# Side-chain preferences of a minibinder against a Hyphomicrobium LuxR family regulator

A protein surface made mostly of nonpolar side chains gives a binder few polar groups to aim at, so recognition must depend largely on shape. The site considered here, on a LuxR family transcriptional regulator from Hyphomicrobium, poses this problem: a helix rich in aliphatic residues lies beside loops that present methionine and phenylalanine. The binder is a helical protein of 70 residues. All structures and changes in binding described here are computed from modelled interfaces, and none is measured.

Target sequence: MKILLVEDHPIIVSGCQLVFAQHPNIVFRDAATLATARQELRKHQPDVTIVDINLPDGSGLDFVRELTESNIASKVIVFSMLDEPCVVKKALNYGARGFVSKFDKPDTLLDAVGAVSRGETWLSDEVLQKVFMGTAPRSDTPRLTTRQKNVLKCLGEGRYMSEIAGELNISSNVVYAECAAVRKKLKARTNAEMVAIAMKLQLN

Starting binder sequence: SSPEARMIFRLWNLSMQLWVKIASLKRNSPDDPAARREIARLERIEDQANDAFRAGDYDRTERLLREGLA

Folding the sequences together gives this model.
Amino acid sequence: MKILLVEDHPIIVSGCQLVFAQHPNIVFRDAATLATARQELRKHQPDVTIVDINLPDGSGLDFVRELTESNIASKVIVFSMLDEPCVVKKALNYGARGFVSKFDKPDTLLDAVGAVSRGETWLSDEVLQKVFMGTAPRSDTPRLTTRQKNVLKCLGEGRYMSEIAGELNISSNVVYAECAAVRKKLKARTNAEMVAIAMKLQLN
Amino acid sequence: SSPEARMIFRLWNLSMQLWVKIASLKRNSPDDPAARREIARLERIEDQANDAFRAGDYDRTERLLREGLA
Repeated sequence: MKILLVEDHPIIVSGCQLVFAQHPNIVFRDAATLATARQELRKHQPDVTIVDINLPDGSGLDFVRELTESNIASKVIVFSMLDEPCVVKKALNYGARGFVSKFDKPDTLLDAVGAVSRGETWLSDEVLQKVFMGTAPRSDTPRLTTRQKNVLKCLGEGRYMSEIAGELNISSNVVYAECAAVRKKLKARTNAEMVAIAMKLQLN
Repeated sequence: SSPEARMIFRLWNLSMQLWVKIASLKRNSPDDPAARREIARLERIEDQANDAFRAGDYDRTERLLREGLA
């Protein structure tokens, strides 16, 4: 799997190199500018492109839109310190398949790349919480059971599946089953995509 | 597991903390001249830390980041 990181922060680049170097089937390249990133896209055709929002020669968000409008096959993850709900919403609207906060654990990028390469949408738990907390419940949301609402609430608060099971006093198997049922109702493939769809419904 | 890897992830975490400090000053005190001077100082430290890191001087990188956080 070929990955391009578009990032000019040298400490972040080095940290990402270490994360991906532990996986011998990953070919990792980096570009410090959008101009270099365009050259790398043409030359190496990465399966996944990870892009920072603020780059010396322009906006990474505008770059996501550029790749989408040009029908570039590379799946795009936005990787940023800027995780406000409006920024996340803009990234998804421009065609990003993932949004990962630089404040998450460095190995979260592995999960995001894996999910996005399978055609899924990925948001980190911290980003999910911030976006969900900024959205008030609406009466026109899809009808869910009480348990399904409680599971979705816990996911929106950034809790892991084991934490959800403990808080709701149900088994982990029941939590996974309820997540699967909600994903089916929303036609989502992942919990992150499920929250992203709920977010888009709030925007409409 | 390597000492270098642990150092790089420590520097990553310190860099994020410094960014949060700068962002908080910008959000909470945008028109305060003292805050503007502190933002300029911290952004200069941030640039110096990135330069030290590019030069491979991880000890200097850490000292600069901790100076900004102090």

The binder's first helix initially supplies most of the interface. Its Ile8, Phe9 and Leu11 lie along the target helix that runs from Pro10 to Val19, its Trp12 reaches between that helix and target Lys102, and its Met16, Trp19 and Val20 face the loops bearing target Met81 and Phe103. From the second helix, binder Asn50, Phe53 and Arg54 gather around target Pro10.

Every swap is made in the binder. Each design is compared with the parent sequence, meaning the best sequence found up to that point.

## The target helix and its neighbouring loops

The design combining M16L, N50Q and F53I comes out far behind in the prediction. Binder Leu16 retains the methionine's partners, target Met81, Lys102 and Phe103, while the longer Gln50 reaches target His9 and hydrogen-bonds to the backbone of target Ile11. However, binder Ile53 no longer meets target Ser14, and binder Leu11 loses target Ile11. The new hydrogen bond may be poor compensation for looser packing, although no single swap can be blamed.

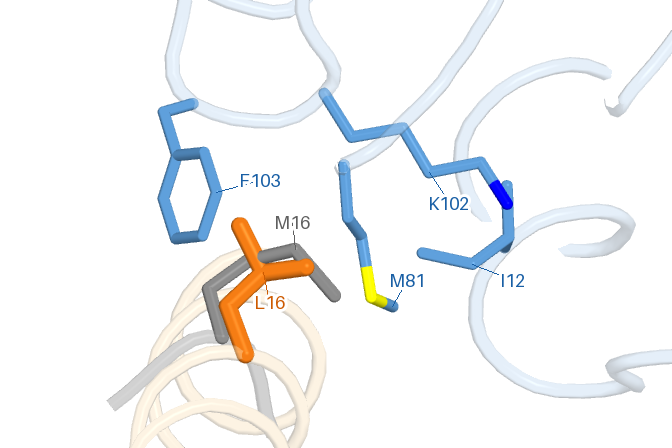
The M16L swap beside target Ile12, Met81, Lys102 and Phe103, with the old side chain in gray, the new one in orange and target residues in blue. These views use one predicted model apiece and draw its polar contacts as dashes; only those that persist from model to model count as bonds in the text.

With S15Y, F53Y and R54N, the design comes out behind in the prediction. Binder Ser15 only grazes target His9 and Ile11, whereas Tyr15 hydrogen-bonds to His9 and rests against target Met81. Binder Tyr53 keeps the phenylalanine's contacts and adds a hydrogen bond to target Ser14, and Asn54 stays on target Pro10. These contacts do not explain the decline, though the cost of taking hydroxyl groups out of water could contribute.

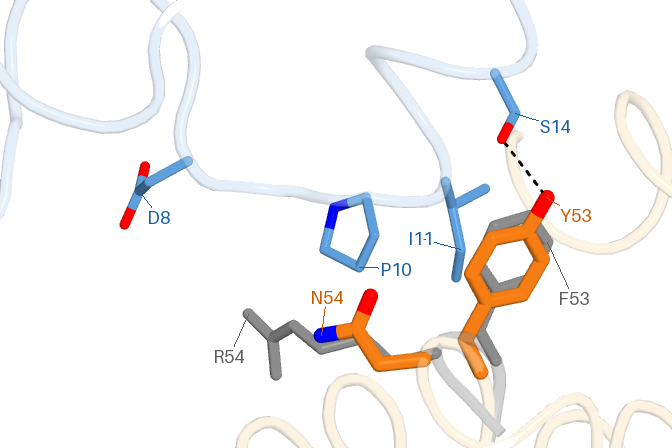
F53Y and R54N near target Asp8, Pro10, Ile11 and Ser14.

Swapping in W12F, S15D and F53Y puts the design far behind in the prediction. The binder cannot be placed reliably, so its new contacts are unknown. In the parent sequence, Trp12 touches target Ile12, Gly15, Cys16, Phe79 and Pro106 and hydrogen-bonds to the backbone of target Lys102. Phenylalanine is smaller and lacks the indole NH, a plausible handicap, but the charge of binder Asp15 near target Ile11 may also matter.

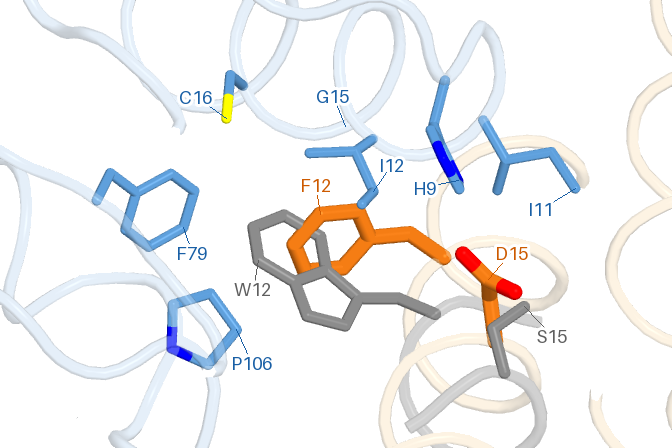
W12F and S15D with target His9, Ile11, Ile12, Gly15, Cys16, Phe79 and Pro106.

A design carrying I8E, M16A and R27K comes out behind the parent sequence in the prediction. The binder sits differently: position 8 leaves target Ser14 and Leu18 for Met81, and position 16 leaves the target loops for Gly15 and Pro106. Neither arginine nor lysine at binder position 27 makes a lasting contact. Charging one nonpolar side chain and truncating another probably removes support for the original arrangement.

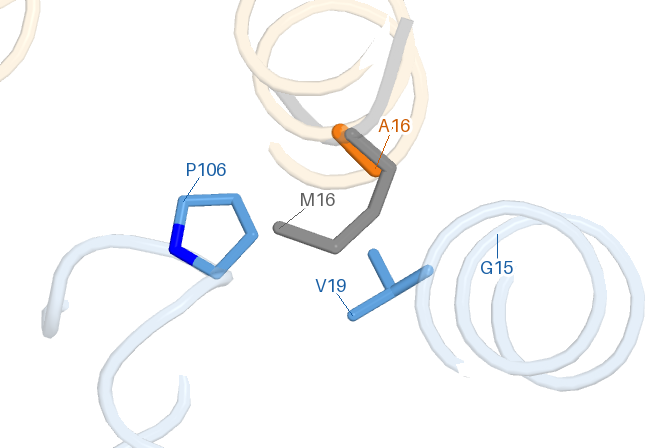
M16A near target Gly15, Val19 and Pro106, with the old binder laid onto the new pose.

## The interface edges and the patch around target Leu18

The pair E4R and V20S comes out ahead in the prediction. Binder Arg4 brushes target Leu18, where glutamate has no persistent contact. Binder Ser20 only skims target Phe103, against which valine sits closely, and Trp12 loses target Pro106. The contacts offer no clear reason for the gain; altered charge or a more polar interface edge may be responsible. Both swaps are carried forward into the parent sequence.

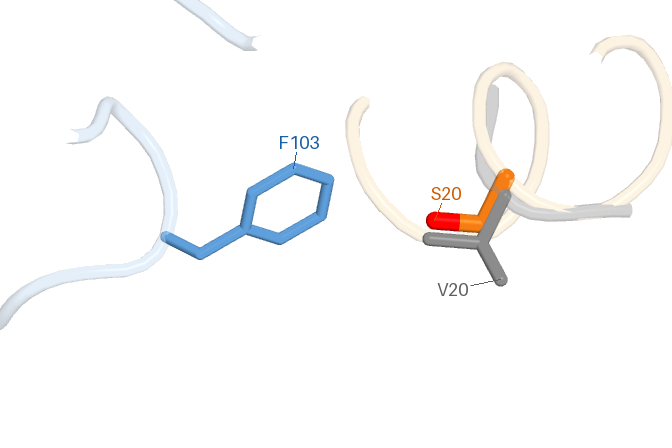
V20S beside target Phe103.

When F9I and L65I are introduced, the design falls behind in the prediction. Binder Phe9 spans target Gly15, Leu18, Val19 and Pro106, but Ile9 makes only a glancing contact with Pro106, and binder Ala5 now meets Leu18. Position 65, in the binder's third helix, remains at the fringe of target Ile11. The branched isoleucine seems a poor match for the surface that the flat ring covers in this arrangement.

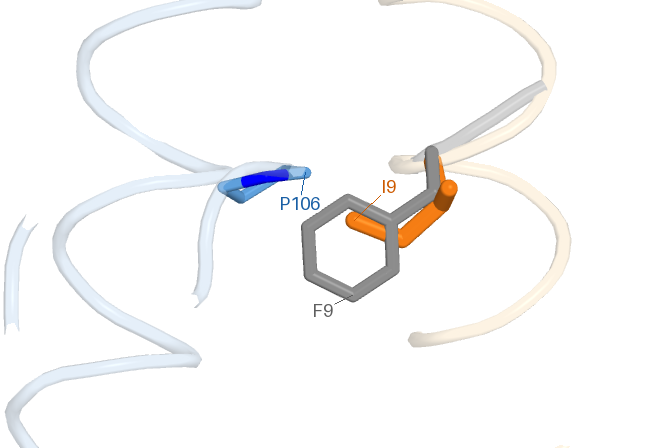
F9I beside target Pro106, with the old binder superposed on the new pose.

R54F together with L65F also comes out behind in the prediction. Binder Phe65 settles against target Ile11, Trp12 regains target Pro106, and Ser15 hydrogen-bonds to target His9. Against these gains, binder positions 50 and 54 both lose target Pro10. Coverage of that proline by the second helix may be worth more than the added contacts.

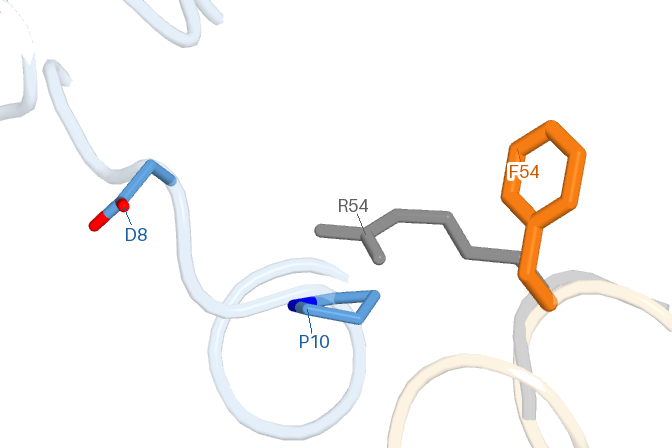
R54F near target Asp8 and Pro10.

The swaps I8A and L11R leave the design far behind in the prediction. Binder Ala8 gives up target Ser14 and scarcely reaches Leu18, while Arg11 keeps little of the leucine's contact with target Ile11. Binder Phe9 also loses target Gly15 and Leu18, although Trp12 recovers target Pro106. A shortened side chain and a charged one together appear to loosen the nonpolar seam between the binder and target helices.

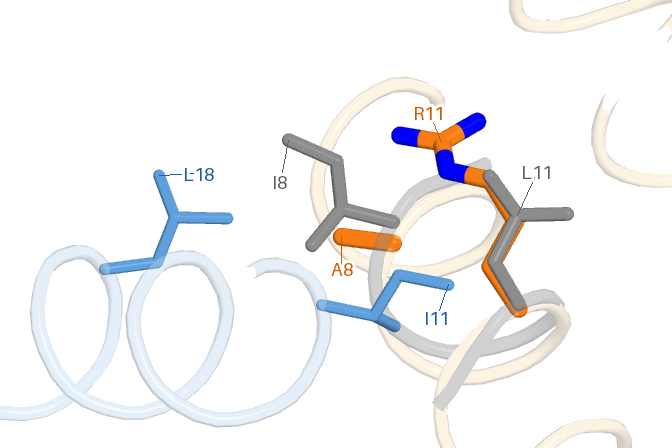
I8A and L11R with target Ile11 and Leu18, the old binder being laid onto the new pose.

With F9S and F53T, the design comes out about level with the parent sequence in the prediction. Binder Ser9 has no stable partner, and Thr53 holds target Pro10 and Ile11 but not Ser14. Binder Trp12 loses its hydrogen bond, Ile8 gains target Ile11, and Trp19 trades target Leu82 and Phe103 for His9 and Ile12. This repacking may offset the losses, which suggests that neither binder phenylalanine is indispensable. The swaps are not retained.

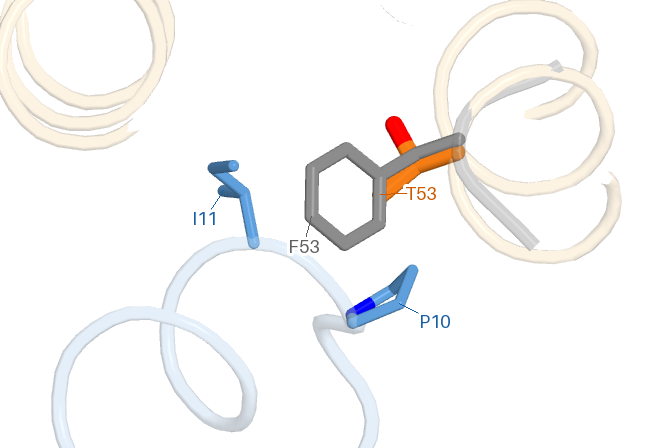
F53T beside target Pro10 and Ile11, with the old binder overlaid on the new pose.

## Around target Pro10 and Ile11

The combination of F53Y and R54K comes out behind in the prediction. Binder Tyr53 again hydrogen-bonds to target Ser14 while keeping the ring's contacts, Lys54 stays against target Pro10, and Trp12 regains target Pro106. No lost contact accounts for the result. The hydroxyl may not repay its desolvation, or lysine may be an imperfect substitute for arginine.

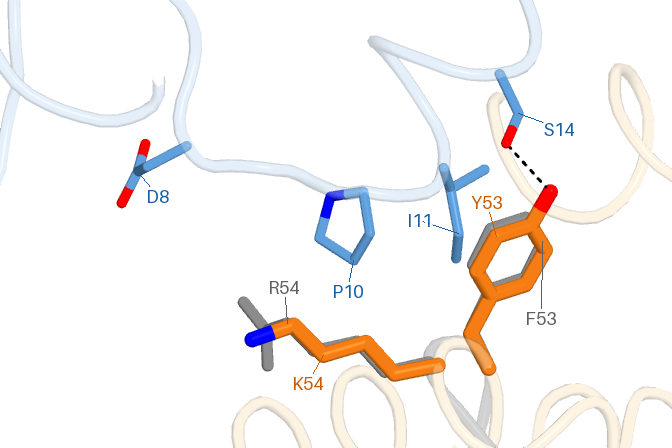
F53Y and R54K with target Asp8, Pro10, Ile11 and Ser14.

R4G paired with L65M leaves the prediction essentially unchanged. Binder Gly4 drops the arginine's faint contact with target Leu18, Met65 touches target Ile11 as lightly as leucine does, and Ser15 gains a hydrogen bond to target His9. Such peripheral contacts seem to count for little, unless their effects cancel. The parent sequence keeps Arg4 and Leu65.

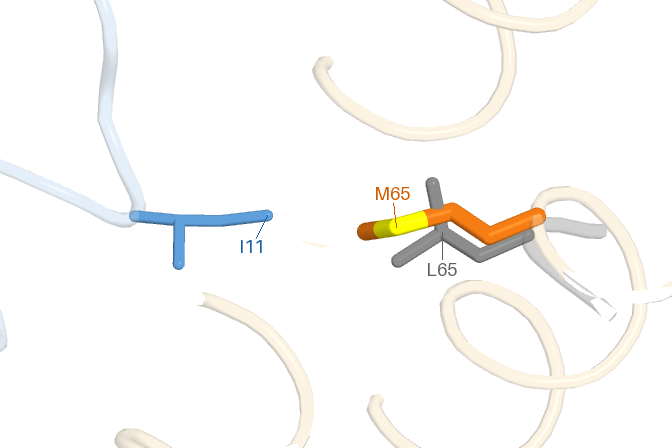
L65M beside target Ile11.

## The binding face of the first helix

A design with I8Y, F9Q and W12N comes out far behind in the prediction. No dependable bound arrangement emerges. The swaps replace the binder's rings on target Gly15 and its neighbours with polar amides, and put a bulky ring where isoleucine meets target Ser14 and Leu18. Asparagine is probably too short and polar to cover target Ile12, Cys16 and Phe79 as tryptophan does, though its effect is not isolated.

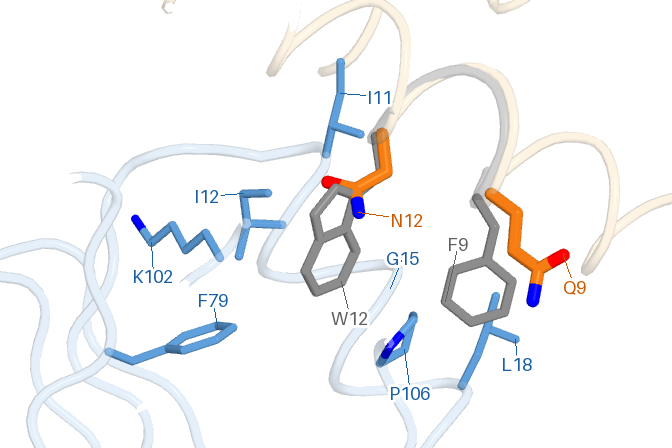
W12N and F9Q laid onto the earlier design's pose, among target Ile11, Ile12, Gly15, Leu18, Phe79, Lys102 and Pro106.

Introducing M16Y, W19F and F53I likewise puts the design far behind in the prediction. Its position on the target is too uncertain for contacts to be read. In the parent sequence, Met16 and Trp19 share target Met81 and Phe103, while Phe53 covers target Pro10, Ile11 and Ser14. A rigid tyrosine may not fit where flexible methionine does, and the other swaps both reduce the nonpolar surface available.

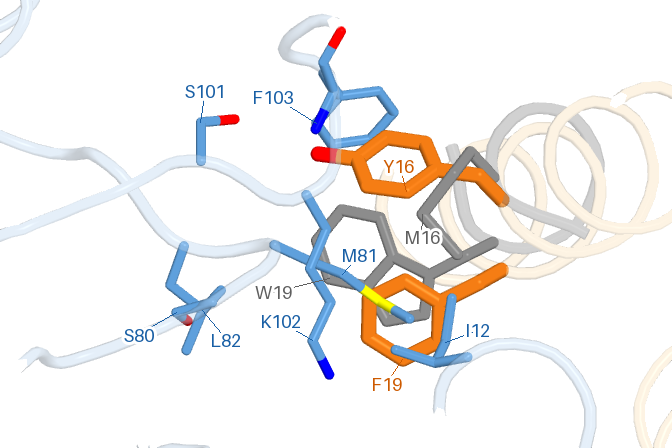
M16Y and W19F placed on the earlier design's pose, near target Ile12, Met81, Leu82, Lys102 and Phe103.

The set R4Q, F9L and R54E comes out far behind in the prediction. Binder Leu9 keeps target Pro106 but loses Gly15, Leu18 and Val19. Binder Ala5 moves against target Leu18, Gln4 makes no lasting contact, and Glu54 remains on target Pro10. Packing lost without broader compensation may contribute, as may the shift toward negative charge.

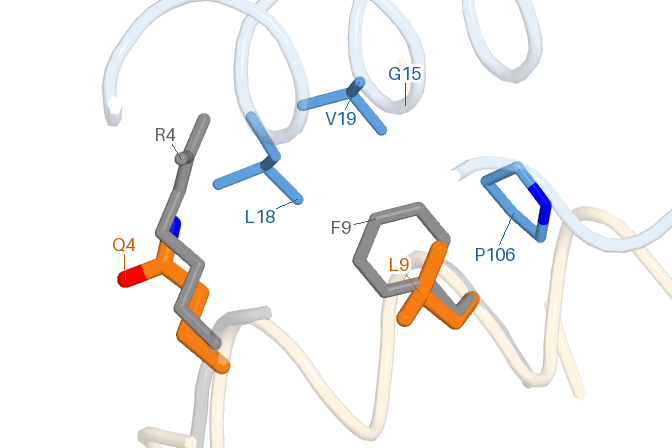
F9L and R4Q with target Gly15, Leu18, Val19 and Pro106.

With M16N and A55R, the design ends up far behind in the prediction. Binder Asn16 hydrogen-bonds to the backbone of target Lys102 and still touches Phe103, but loses Met81. Binder Trp12 regains target Pro106, and Ser15 bonds to target His9. Since position 55 stays clear of the target, the likelier cause is the short polar amide that replaces methionine in largely nonpolar surroundings.

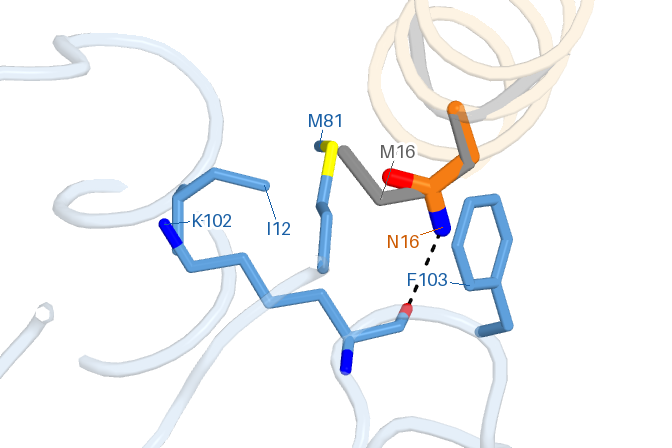
M16N among target Ile12, Met81, Lys102 and Phe103, with the old binder laid onto the new pose.

The design bearing I8V, W19E and E46R comes out ahead in the prediction. Binder Val8 preserves the contacts with target Ser14 and Leu18, while Glu19 keeps target Met81 but releases Leu82 and Phe103. Binder Phe9 loses target Leu18, Met16 loses target Met81, and position 46 remains off the interface. The contacts do not explain the gain; the new charges might favor the binder's own fold or its electrostatic match to the target. All three swaps are kept.

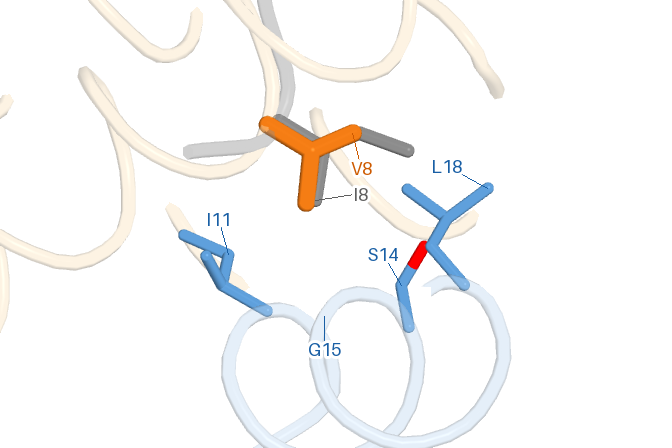
I8V beside target Ile11, Ser14, Gly15 and Leu18.

## The interface as a whole

The best design overall carries E4R, I8V, W19E, V20S and E46R. It comes out far ahead of the starting binder in the prediction, and its interface is modelled with confidence.

Final binder sequence: SSPRARMVFRLWNLSMQLESKIASLKRNSPDDPAARREIARLERIRDQANDAFRAGDYDRTERLLREGLA

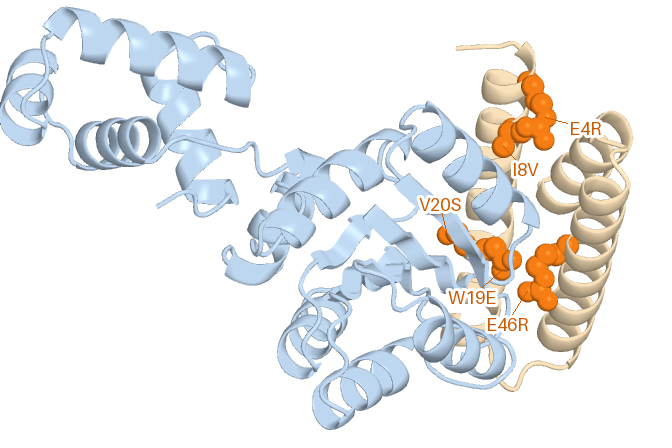
The whole final complex, with the target in pale blue, the binder in pale orange and side chains that differ from the start as orange spheres.

Because the swaps come in groups, preferences at single positions are inferences. The predictions favor a core of binder Trp12 and Met16. The indole covers target Ile12, Gly15, Cys16 and Phe79 and can donate a hydrogen bond to the Lys102 backbone, while the flexible methionine fits against target Ile12, Lys102 and Phe103. Every design that replaces either residue falls behind.

Along the target helix, the predictions favor a branched aliphatic residue, valine or isoleucine, at binder position 8 and leucine at 11, with binder Asn50, Phe53 and Arg54 around target Pro10. Phenylalanine at binder position 9 fares better than leucine or isoleucine, although Ser9 with Thr53 is tolerated in a repacked interface. Binder positions 19 and 20 accept polar side chains. The predictions argue against putting charge at positions 8 or 11, using tyrosine or isoleucine at 53, and giving up nonpolar fit in the core for an extra hydrogen bond.